User: An exposed phenylalanine sits on a short helix of this N-6 DNA methylase from Lactobacillaceae, among charged residues and beside a loop. What should a 65-residue minibinder offer it?

Target: MIKDIAILVEGSAEEAIIDVLIKFDKLIFSSSRLIDEGPIRIRNASEFERKKLNHRFDKQISVYRILDSKNEKFKIKKEFAFKIDKIISLYTTPEIEMLFITYFGDYGKFTQSQGGKRGIKPSTYCKENYKKYITNVKSYQSVYDFWSQRPDDLVNTIRDYARLSPNDDDDTLLAILK

Starting binder: MRPLTEEERAILARLLERVEGPEAERFRAHFEAMEEEGDSYEEHLRPARVFFQLDPGEDLAPILQ

Predicted starting complex, target first:
């Protein structure tokens, strides 16, 4: 099986969400195409080069980065460029926890509560409002357990969030969903 | 940026003769693009070390054997 996809995630919540999408076959590419058979917890290009690009591949690698900020740079060195097809950034701005807020129908309430004040983080909002449903919104296990019980809802929530958020659809998780 | 010397070109040509395997076609295309851009000798050696799975700065002499 030819491996040609790398999905990079910054944290445990993103990792868990991607793992749910893989388990229930919700991504546009087969899990067998993933170089790690799952998401990769690597943030910078130098670490990716050292840990993942020191192998030979049958095809160039397409890299998908799941990010909560547009300010991070990810530059593969020129000497590694022959191994890379493309690098795509997919944004969860402000935080991936907006998926919980969207799922519970609170997107409007949350965004209105941010106006004119120093806003609270989505993760703080989730901790204050959803503790009975989600033990720890930053924990791999809590996030995985929550979404693996409702994978179709996860997909629909990602679609709803892409529609509601200011990000272009091609710049969100929607770009890699079936 | 100075032109590659005759000796440097000969060494790079010998490296290209050793290029085989699943990444060879892409590596050759990359190398050809570097020559069109006028990249330095040292700039050519960096991707060669990556292709041959050598450390940065490692001597390429064993590859040329």
């Amino acid at each position: 099986m030819i491996k040609d996809i790398a999905i990079l995630v910054e944290g445990s919540a993103e990792e868990a969400i991607i793992d749910v999408l893989i388990k229930f076959d919700k991504l546009i590419f087969s899990s067998s195409r993933l170089i790690d058979e799952g998401p990769i917890r690597i943030r910078n290009a130098s670490e990716f080069e050292r840990k993942k690009l020191n192998h030979r591949f049958d095809k160039q690698i397409s890299v998908y980065r799941i990010l909560d900020s547009k300010n991070e740079k990810f530059k593969i060195k020129k000497e590694f460029a022959f191994k890379i097809d493309k690098i795509i950034s997919l944004y969860t701005t402000p935080e991936i926890e907006m998926l919980f807020i969207t799922y519970f129908g609170d997107y409007g309430k949350f965004t209105q509560s941010q106006g004119g004040k120093r806003g609270i983080k989505p993760s703080t909002y989730c901790k204050e409002n959803y503790k009975k449903y989600i033990t720890n919104v930053k924990s791999y296990q809590s996030v995985y357990d929550f979404w693996s019980q409702r994978p179709d809802d996860l997909v629909n929530t990602i679609r709803d969030y892409a529609r509601l958020s200011p990000n272009d659809d091609d710049d969100t998780l929607l770009a890699i969903l079936k | 940026m100075r032109p590659l010397t005759e000796e440097e070109r000969a060494i790079l040509a010998r490296l290209l003769e050793r290029v085989e395997g699943p990444e060879a076609e892409r590596f050759r295309a990359h190398f050809e693009a570097m020559e069109e851009e006028g990249d330095s000798y040292e700039e050519h050696l960096r991707p060669a070390r990556v292709f041959f799975q050598l450390d940065p700065g490692e001597d390429l002499a064993p590859i040329l054997q």

Reply: That residue is the target's F82, in the helix spanning K78 to K83, and the loop runs from N54 to Q60. The binder meets them with its second and third helices and nearby loops. No binder here has been made or assayed, so structures and outcomes alike are predictions. Each mutant is compared with the incumbent, the best design so far.

User: The binder's R26, in helix 2, rests against the target's Q60. What does R26K do?

Reply: It comes out about level in the prediction, so the starting design stays. Lysine still reaches Q60, suggesting that either long, positive side chain can supply this contact. Elsewhere, the binder's H30 gains a hydrogen bond to the target's K78 backbone, while its F51 loses one to the target's R56.

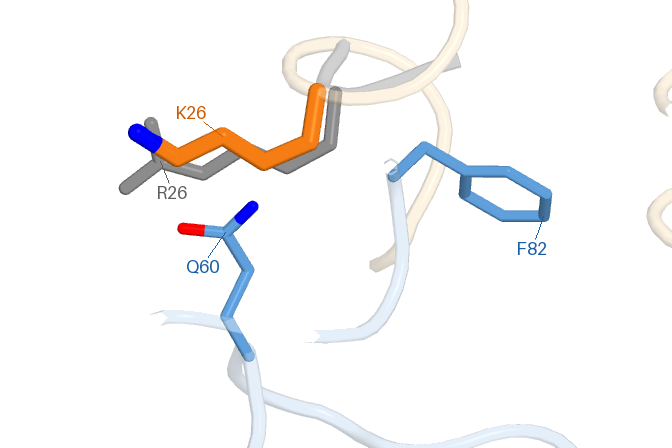
R26K beside Q60 and F82, with the old side chain gray, the new one orange and target residues blue. Throughout, dashed lines are the polar contacts of just the one model drawn; a bond that most other predictions lack is treated as absent in the text.

User: In helix 3, the binder's F51 touches the target's F82 and hydrogen-bonds through its backbone to R56. And F51W?

Reply: This mutant comes out far behind in the prediction. Tryptophan keeps both interactions and also leans on R56, but the binder's Q53 loses its contact with that arginine. The larger ring may crowd the space.

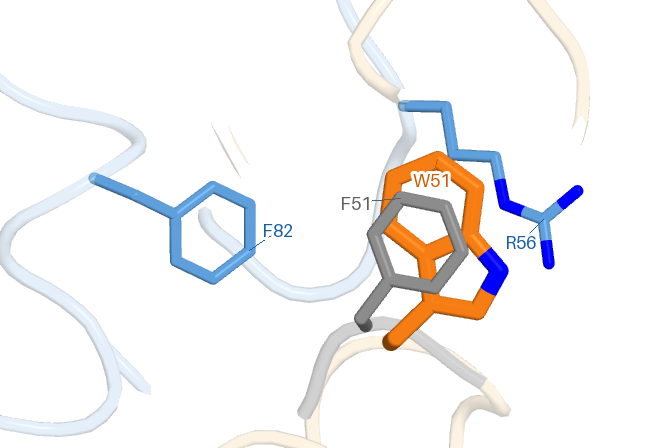
F51W with the target's R56 and F82.

User: In helix 2, the binder's F27 lies against the target's F82, and E37 forms a salt bridge with K78. What about F27L with E37D?

Reply: The pair comes out behind in the prediction. Leucine still meets F82, while the shorter aspartate only grazes K78. Losing the aromatic ring or the acid's reach could be responsible.

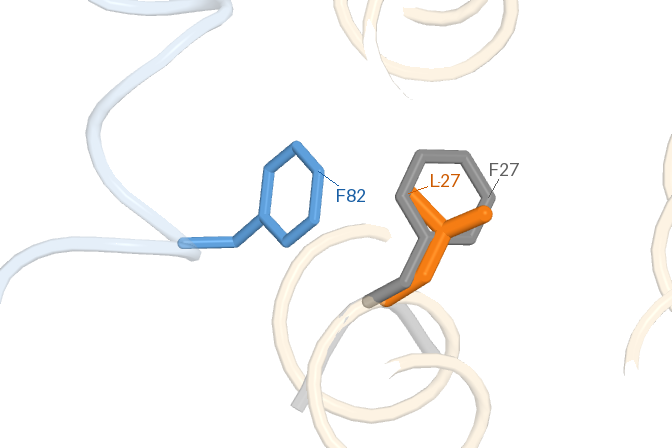
F27L with the target's F82.

User: The binder's E37 and its loop residue D39 both form salt bridges with the target's K78. How do E37Y and D39N fare together?

Reply: The prediction has them far behind. Neither new residue keeps a steady hold on the target. Removing both negative charges beside the lysine may matter, but the changes cannot be judged separately here.

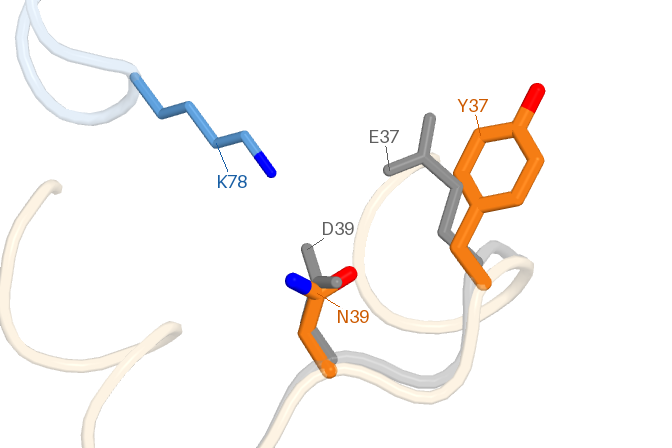
E37Y and D39N near the target's K78.

User: The binder's P47, in helix 3, touches the target's E79. Its loop residue Q53 hydrogen-bonds to the target's N54 backbone and rests on R56. What follows from P47K with Q53L?

Reply: They come out far behind in the prediction. The binder has no reliable placement, so there are no new contacts to show which change is responsible.

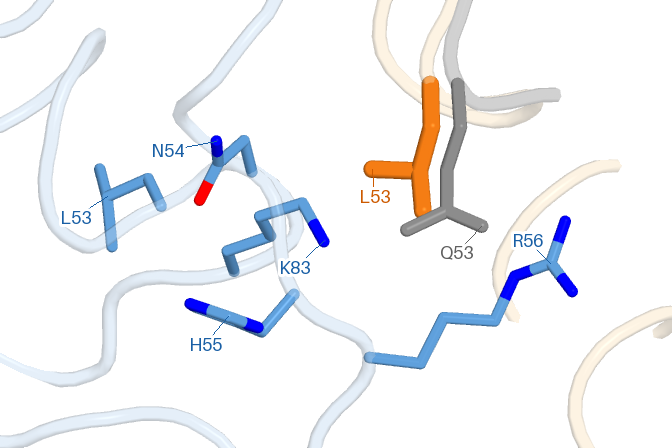
Q53L, overlaid on the earlier design's pose, with the target's L53, N54, H55, R56 and K83.

User: The binder's R46, also in helix 3, lies against the target's E79. Does R46Q make a difference?

Reply: It comes out behind in the prediction. Glutamine still touches E79, so the likely loss is the attraction between a positive side chain and that glutamate.

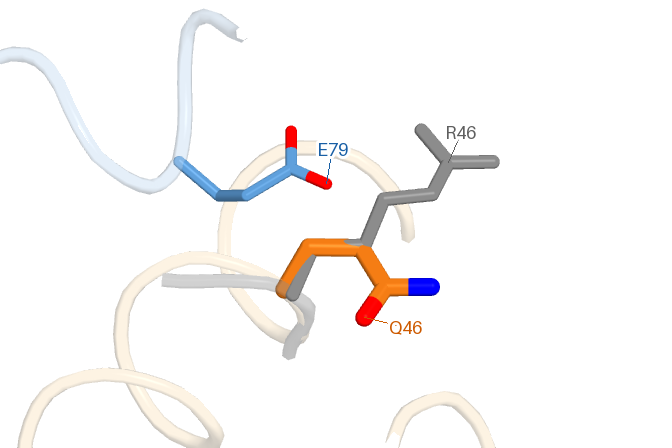
R46Q with the target's E79.

User: The binder's loop residue P22 touches the target's D58, and Q53 meets N54 and R56. What about P22T with Q53R?

Reply: Far behind is where they come out in the prediction, with no dependable docking. Threonine could loosen the loop, or arginine could repel the target's R56, but neither change is isolated.

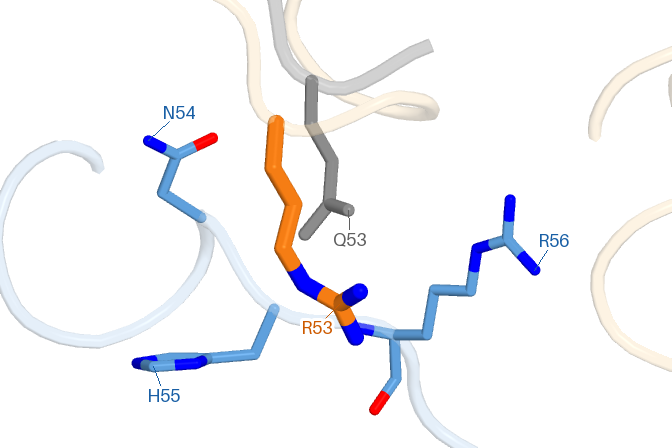
Q53R with the target's N54, H55 and R56.

User: And Q53L alone, replacing the binder's glutamine that bonds to the target's N54 backbone and touches R56?

Reply: It comes out ahead in the prediction and becomes the incumbent. Leucine gives up the hydrogen bond and settles against the target's N54 and H55, probably covering their nonpolar parts better. This also points to P47K as the trouble in the earlier pair.

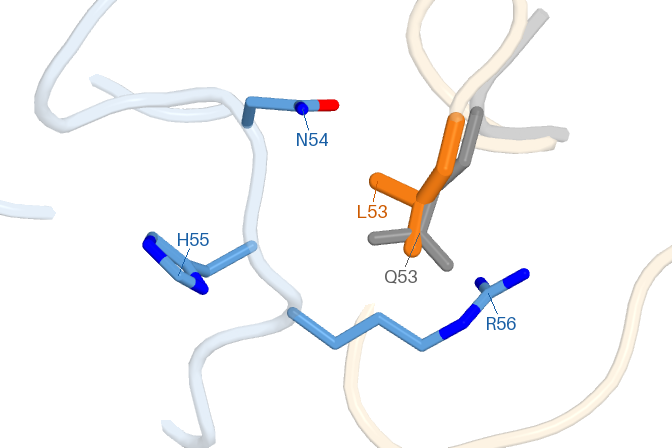
Q53L with the target's N54, H55 and R56.

User: In this incumbent, the binder's R26 hydrogen-bonds to the backbone of the target's F57 and D58 and touches K59 and Q60. What does R26F do?

Reply: In the prediction it comes out far behind, and the complex has no convincing arrangement. A phenyl ring cannot donate hydrogen bonds to backbone oxygens, which is a plausible cause.

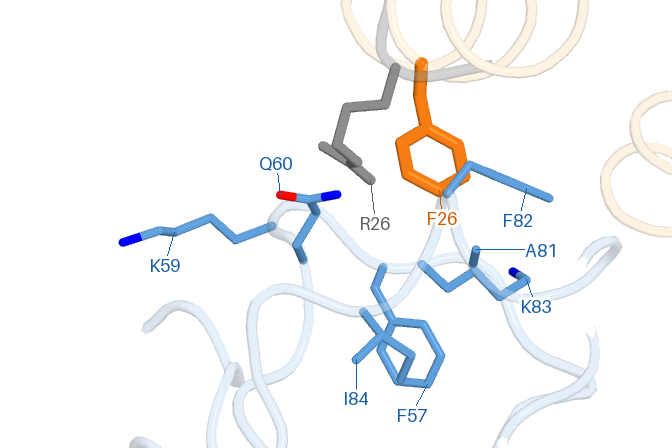
R26F, overlaid on the earlier design's pose, with target residues including F57, K59 and Q60.

User: The binder's E6, in helix 1, has no lasting contact with the target. What about E6P?

Reply: It comes out roughly even in the prediction and is not carried forward. Proline makes no steady contact either, and is probably tolerated because it sits near the start of the helix.

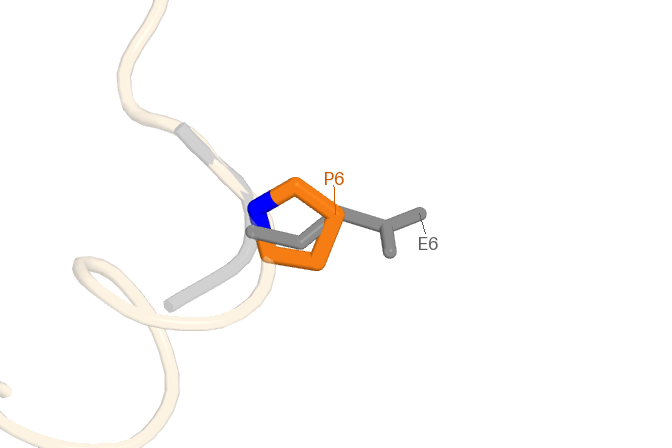
E6P, with no target residue close enough to be drawn.

User: The binder's E23, in helix 2, touches the target's R56, F82 and K83, forms a salt bridge with K83 and hydrogen-bonds to the F57 backbone. And E23V?

Reply: That mutant comes out far behind in the prediction, without a settled binding position. Glutamate links the target's loop and helix, and valine presumably lacks both the reach and the charge to do so.

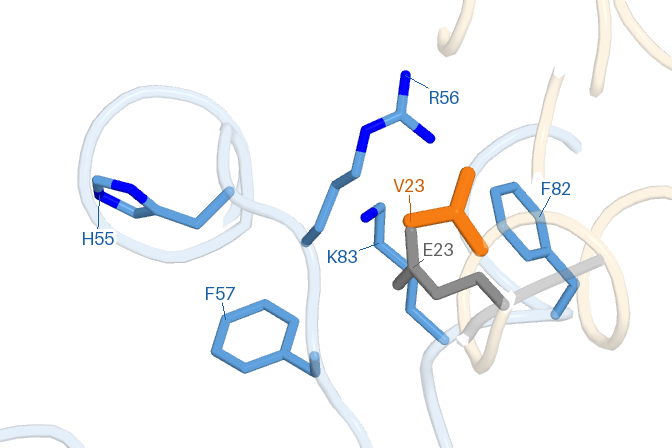
E23V, overlaid on the earlier design's pose, with the target's H55, R56, F57, F82 and K83.

User: Back at the binder's R26, which bonds to the target's F57 and D58 backbone, how does R26Y fare?

Reply: Tyrosine comes out far behind in the prediction, and again the docking is uncertain. A hydroxyl on a rigid ring seems a poor substitute for arginine's flexible, positively charged donor group.

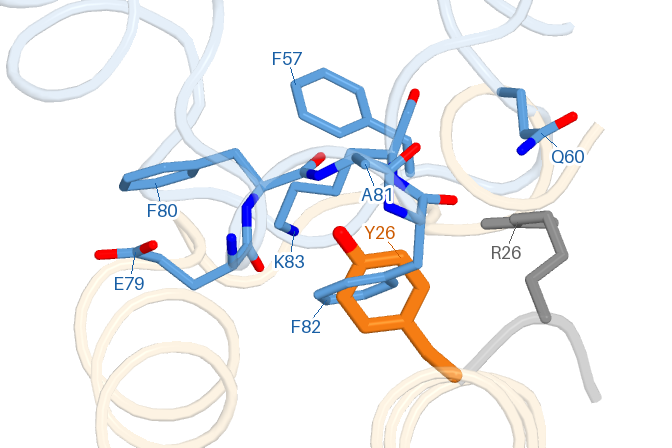
R26Y, overlaid on the earlier design's pose, with target residues including F57, Q60 and F82.

User: The binder's F51 now lies against the target's R56 as well as F82, and keeps its backbone bond to R56. What does F51E do?

Reply: It comes out far behind in the prediction, with no trustworthy placement. Glutamate could in principle pair with R56, but it puts a charge against F82. Taken with tryptophan, this suggests a need for a nonpolar side chain of phenylalanine's size.

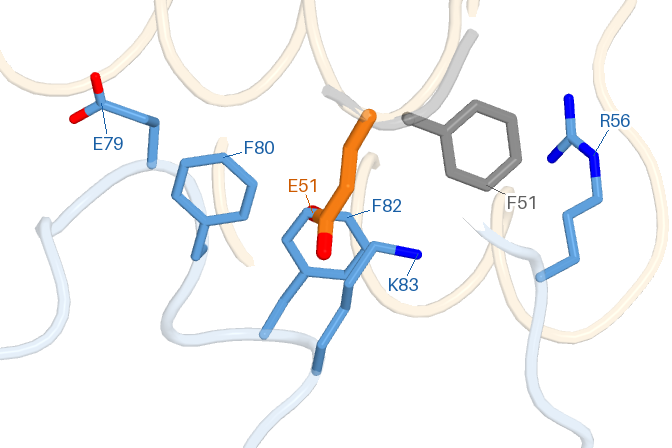
F51E, overlaid on the earlier design's pose, with target residues including R56, F82 and K83.

User: The binder's L53 sits against the target's N54 and H55. What about L53N?

Reply: The prediction puts it far behind. Asparagine only brushes the target's N54, H55 and R56. It is close to leucine in size, so its polarity is the likelier problem.

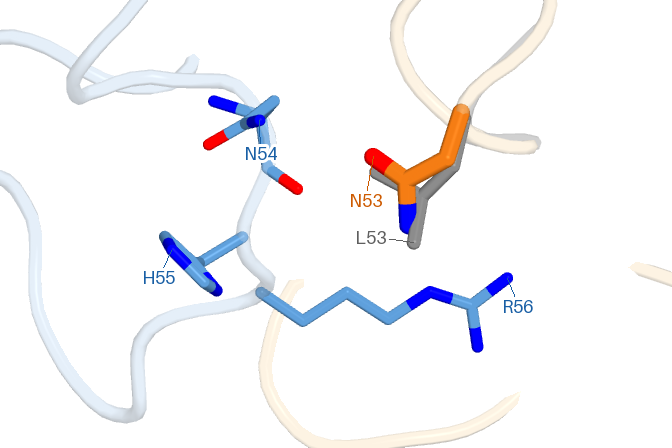
L53N with the target's N54, H55 and R56.

User: And F27I, where the binder's ring meets the target's F82?

Reply: This comes out far behind in the prediction, and no clear binding arrangement emerges. Isoleucine is hydrophobic too, but it branches close to the backbone and probably cannot cover F82 as a flat ring does.

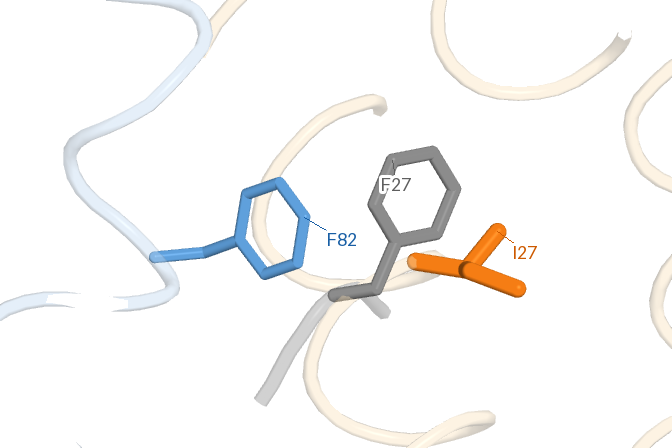
F27I, overlaid on the earlier design's pose, with the target's F82.

User: The binder's D39 has its salt bridge with the target's K78. What does D39N do alone?

Reply: It comes out far behind in the prediction. Asparagine makes no stable target contact, and the binder's E23 no longer lies as closely against the target's K83. This change could account for the earlier result with E37Y, though the contacts do not settle whether lost charge or something particular to asparagine in this loop is the cause.

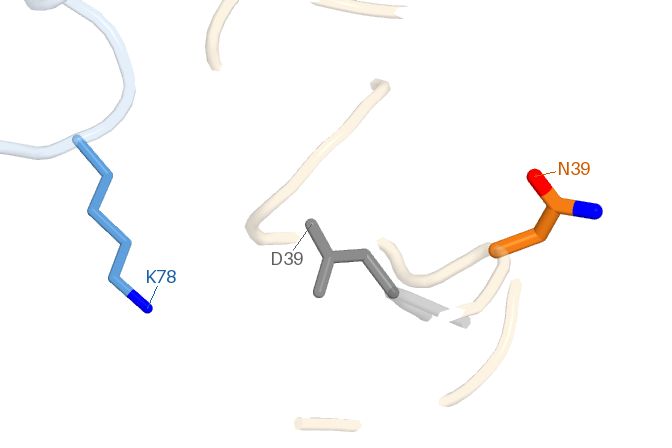
D39N near the target's K78.

User: The binder's R26 bonds to the target's F57 and D58 backbone, and its L53 touches N54 and H55. What about R26K with L53Y?

Reply: Together they come out far behind in the prediction. Tyrosine touches the target's N54, H55 and R56 and hydrogen-bonds to the backbone of the latter two, but lysine retains only Q60. The binder's E23 trades its bond to F57 for a salt bridge with R56. R26K was neutral when arginine had only Q60 to touch, so it may cost more now, although tyrosine's bulk could equally be responsible.

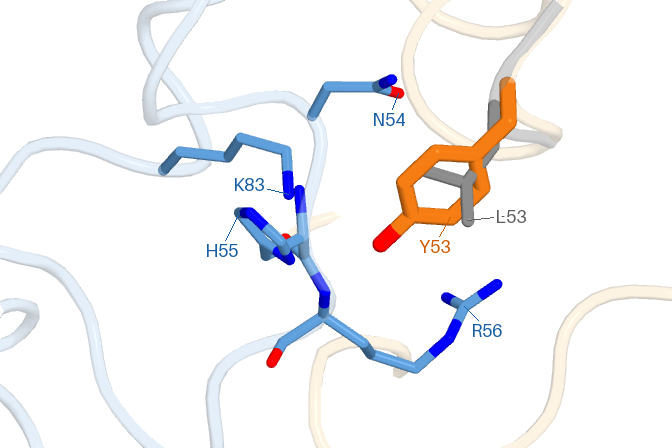
L53Y with the target's N54, H55, R56 and K83.

User: The binder's D39 pairs with the target's K78, and its P47 touches E79. How do D39A and P47A fare together?

Reply: They come out ahead in the prediction, and this mutant becomes the incumbent. A39 has no steady target contact, while A47 still touches E79. The binder's R46 gains a salt bridge with E79, and its H30 a hydrogen bond to the K78 backbone. Replacing proline may let helix 3 sit better, but neither change can take the credit alone. The D39 salt bridge is evidently dispensable here, so lost charge is an incomplete explanation for D39N.

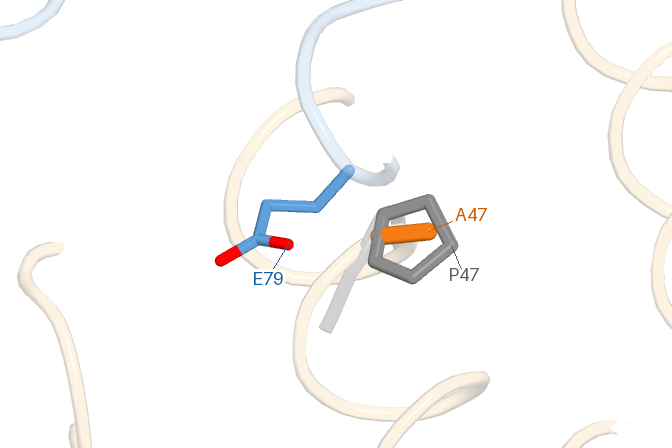
P47A with the target's E79.

User: Which design is best overall?

Reply: The one carrying D39A, P47A and Q53L, which comes out far ahead of the start in the prediction and has a confidently modelled interface.

Its sequence: MRPLTEEERAILARLLERVEGPEAERFRAHFEAMEEEGASYEEHLRAARVFFLLDPGEDLAPILQ

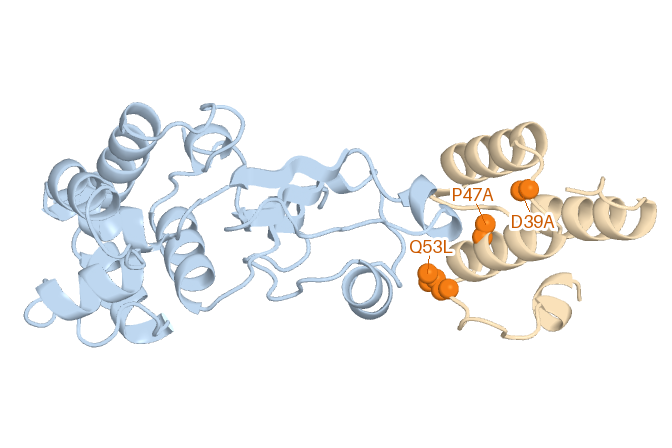
The whole final complex, with the target pale blue, the binder pale orange and side chains that differ from the start as orange spheres.

User: So what does this target want from a binder?

Reply: The predictions favor surrounding the target's F82 with the binder's F27 and F51, joined by H30 and V50, which no mutant varies. Along the target's loop, they favor glutamate at binder position 23 to link R56, F57 and K83, arginine at 26 to bond to the backbone, and leucine at 53 against N54, H55 and R56. On the target's helix, they favor arginine at binder position 46 facing E79. The best design also keeps E37 facing K78, with alanines at 39 and 47 that are supported only as a pair.

They disfavor aromatic rings at binder position 26, valine at 23, isoleucine at 27, a larger or charged side chain at 51, asparagine at 39 or 53, and probably lysine at 47. Extra contacts alone do not ensure better predicted binding, so each side chain's size and chemistry need to suit the patch it faces.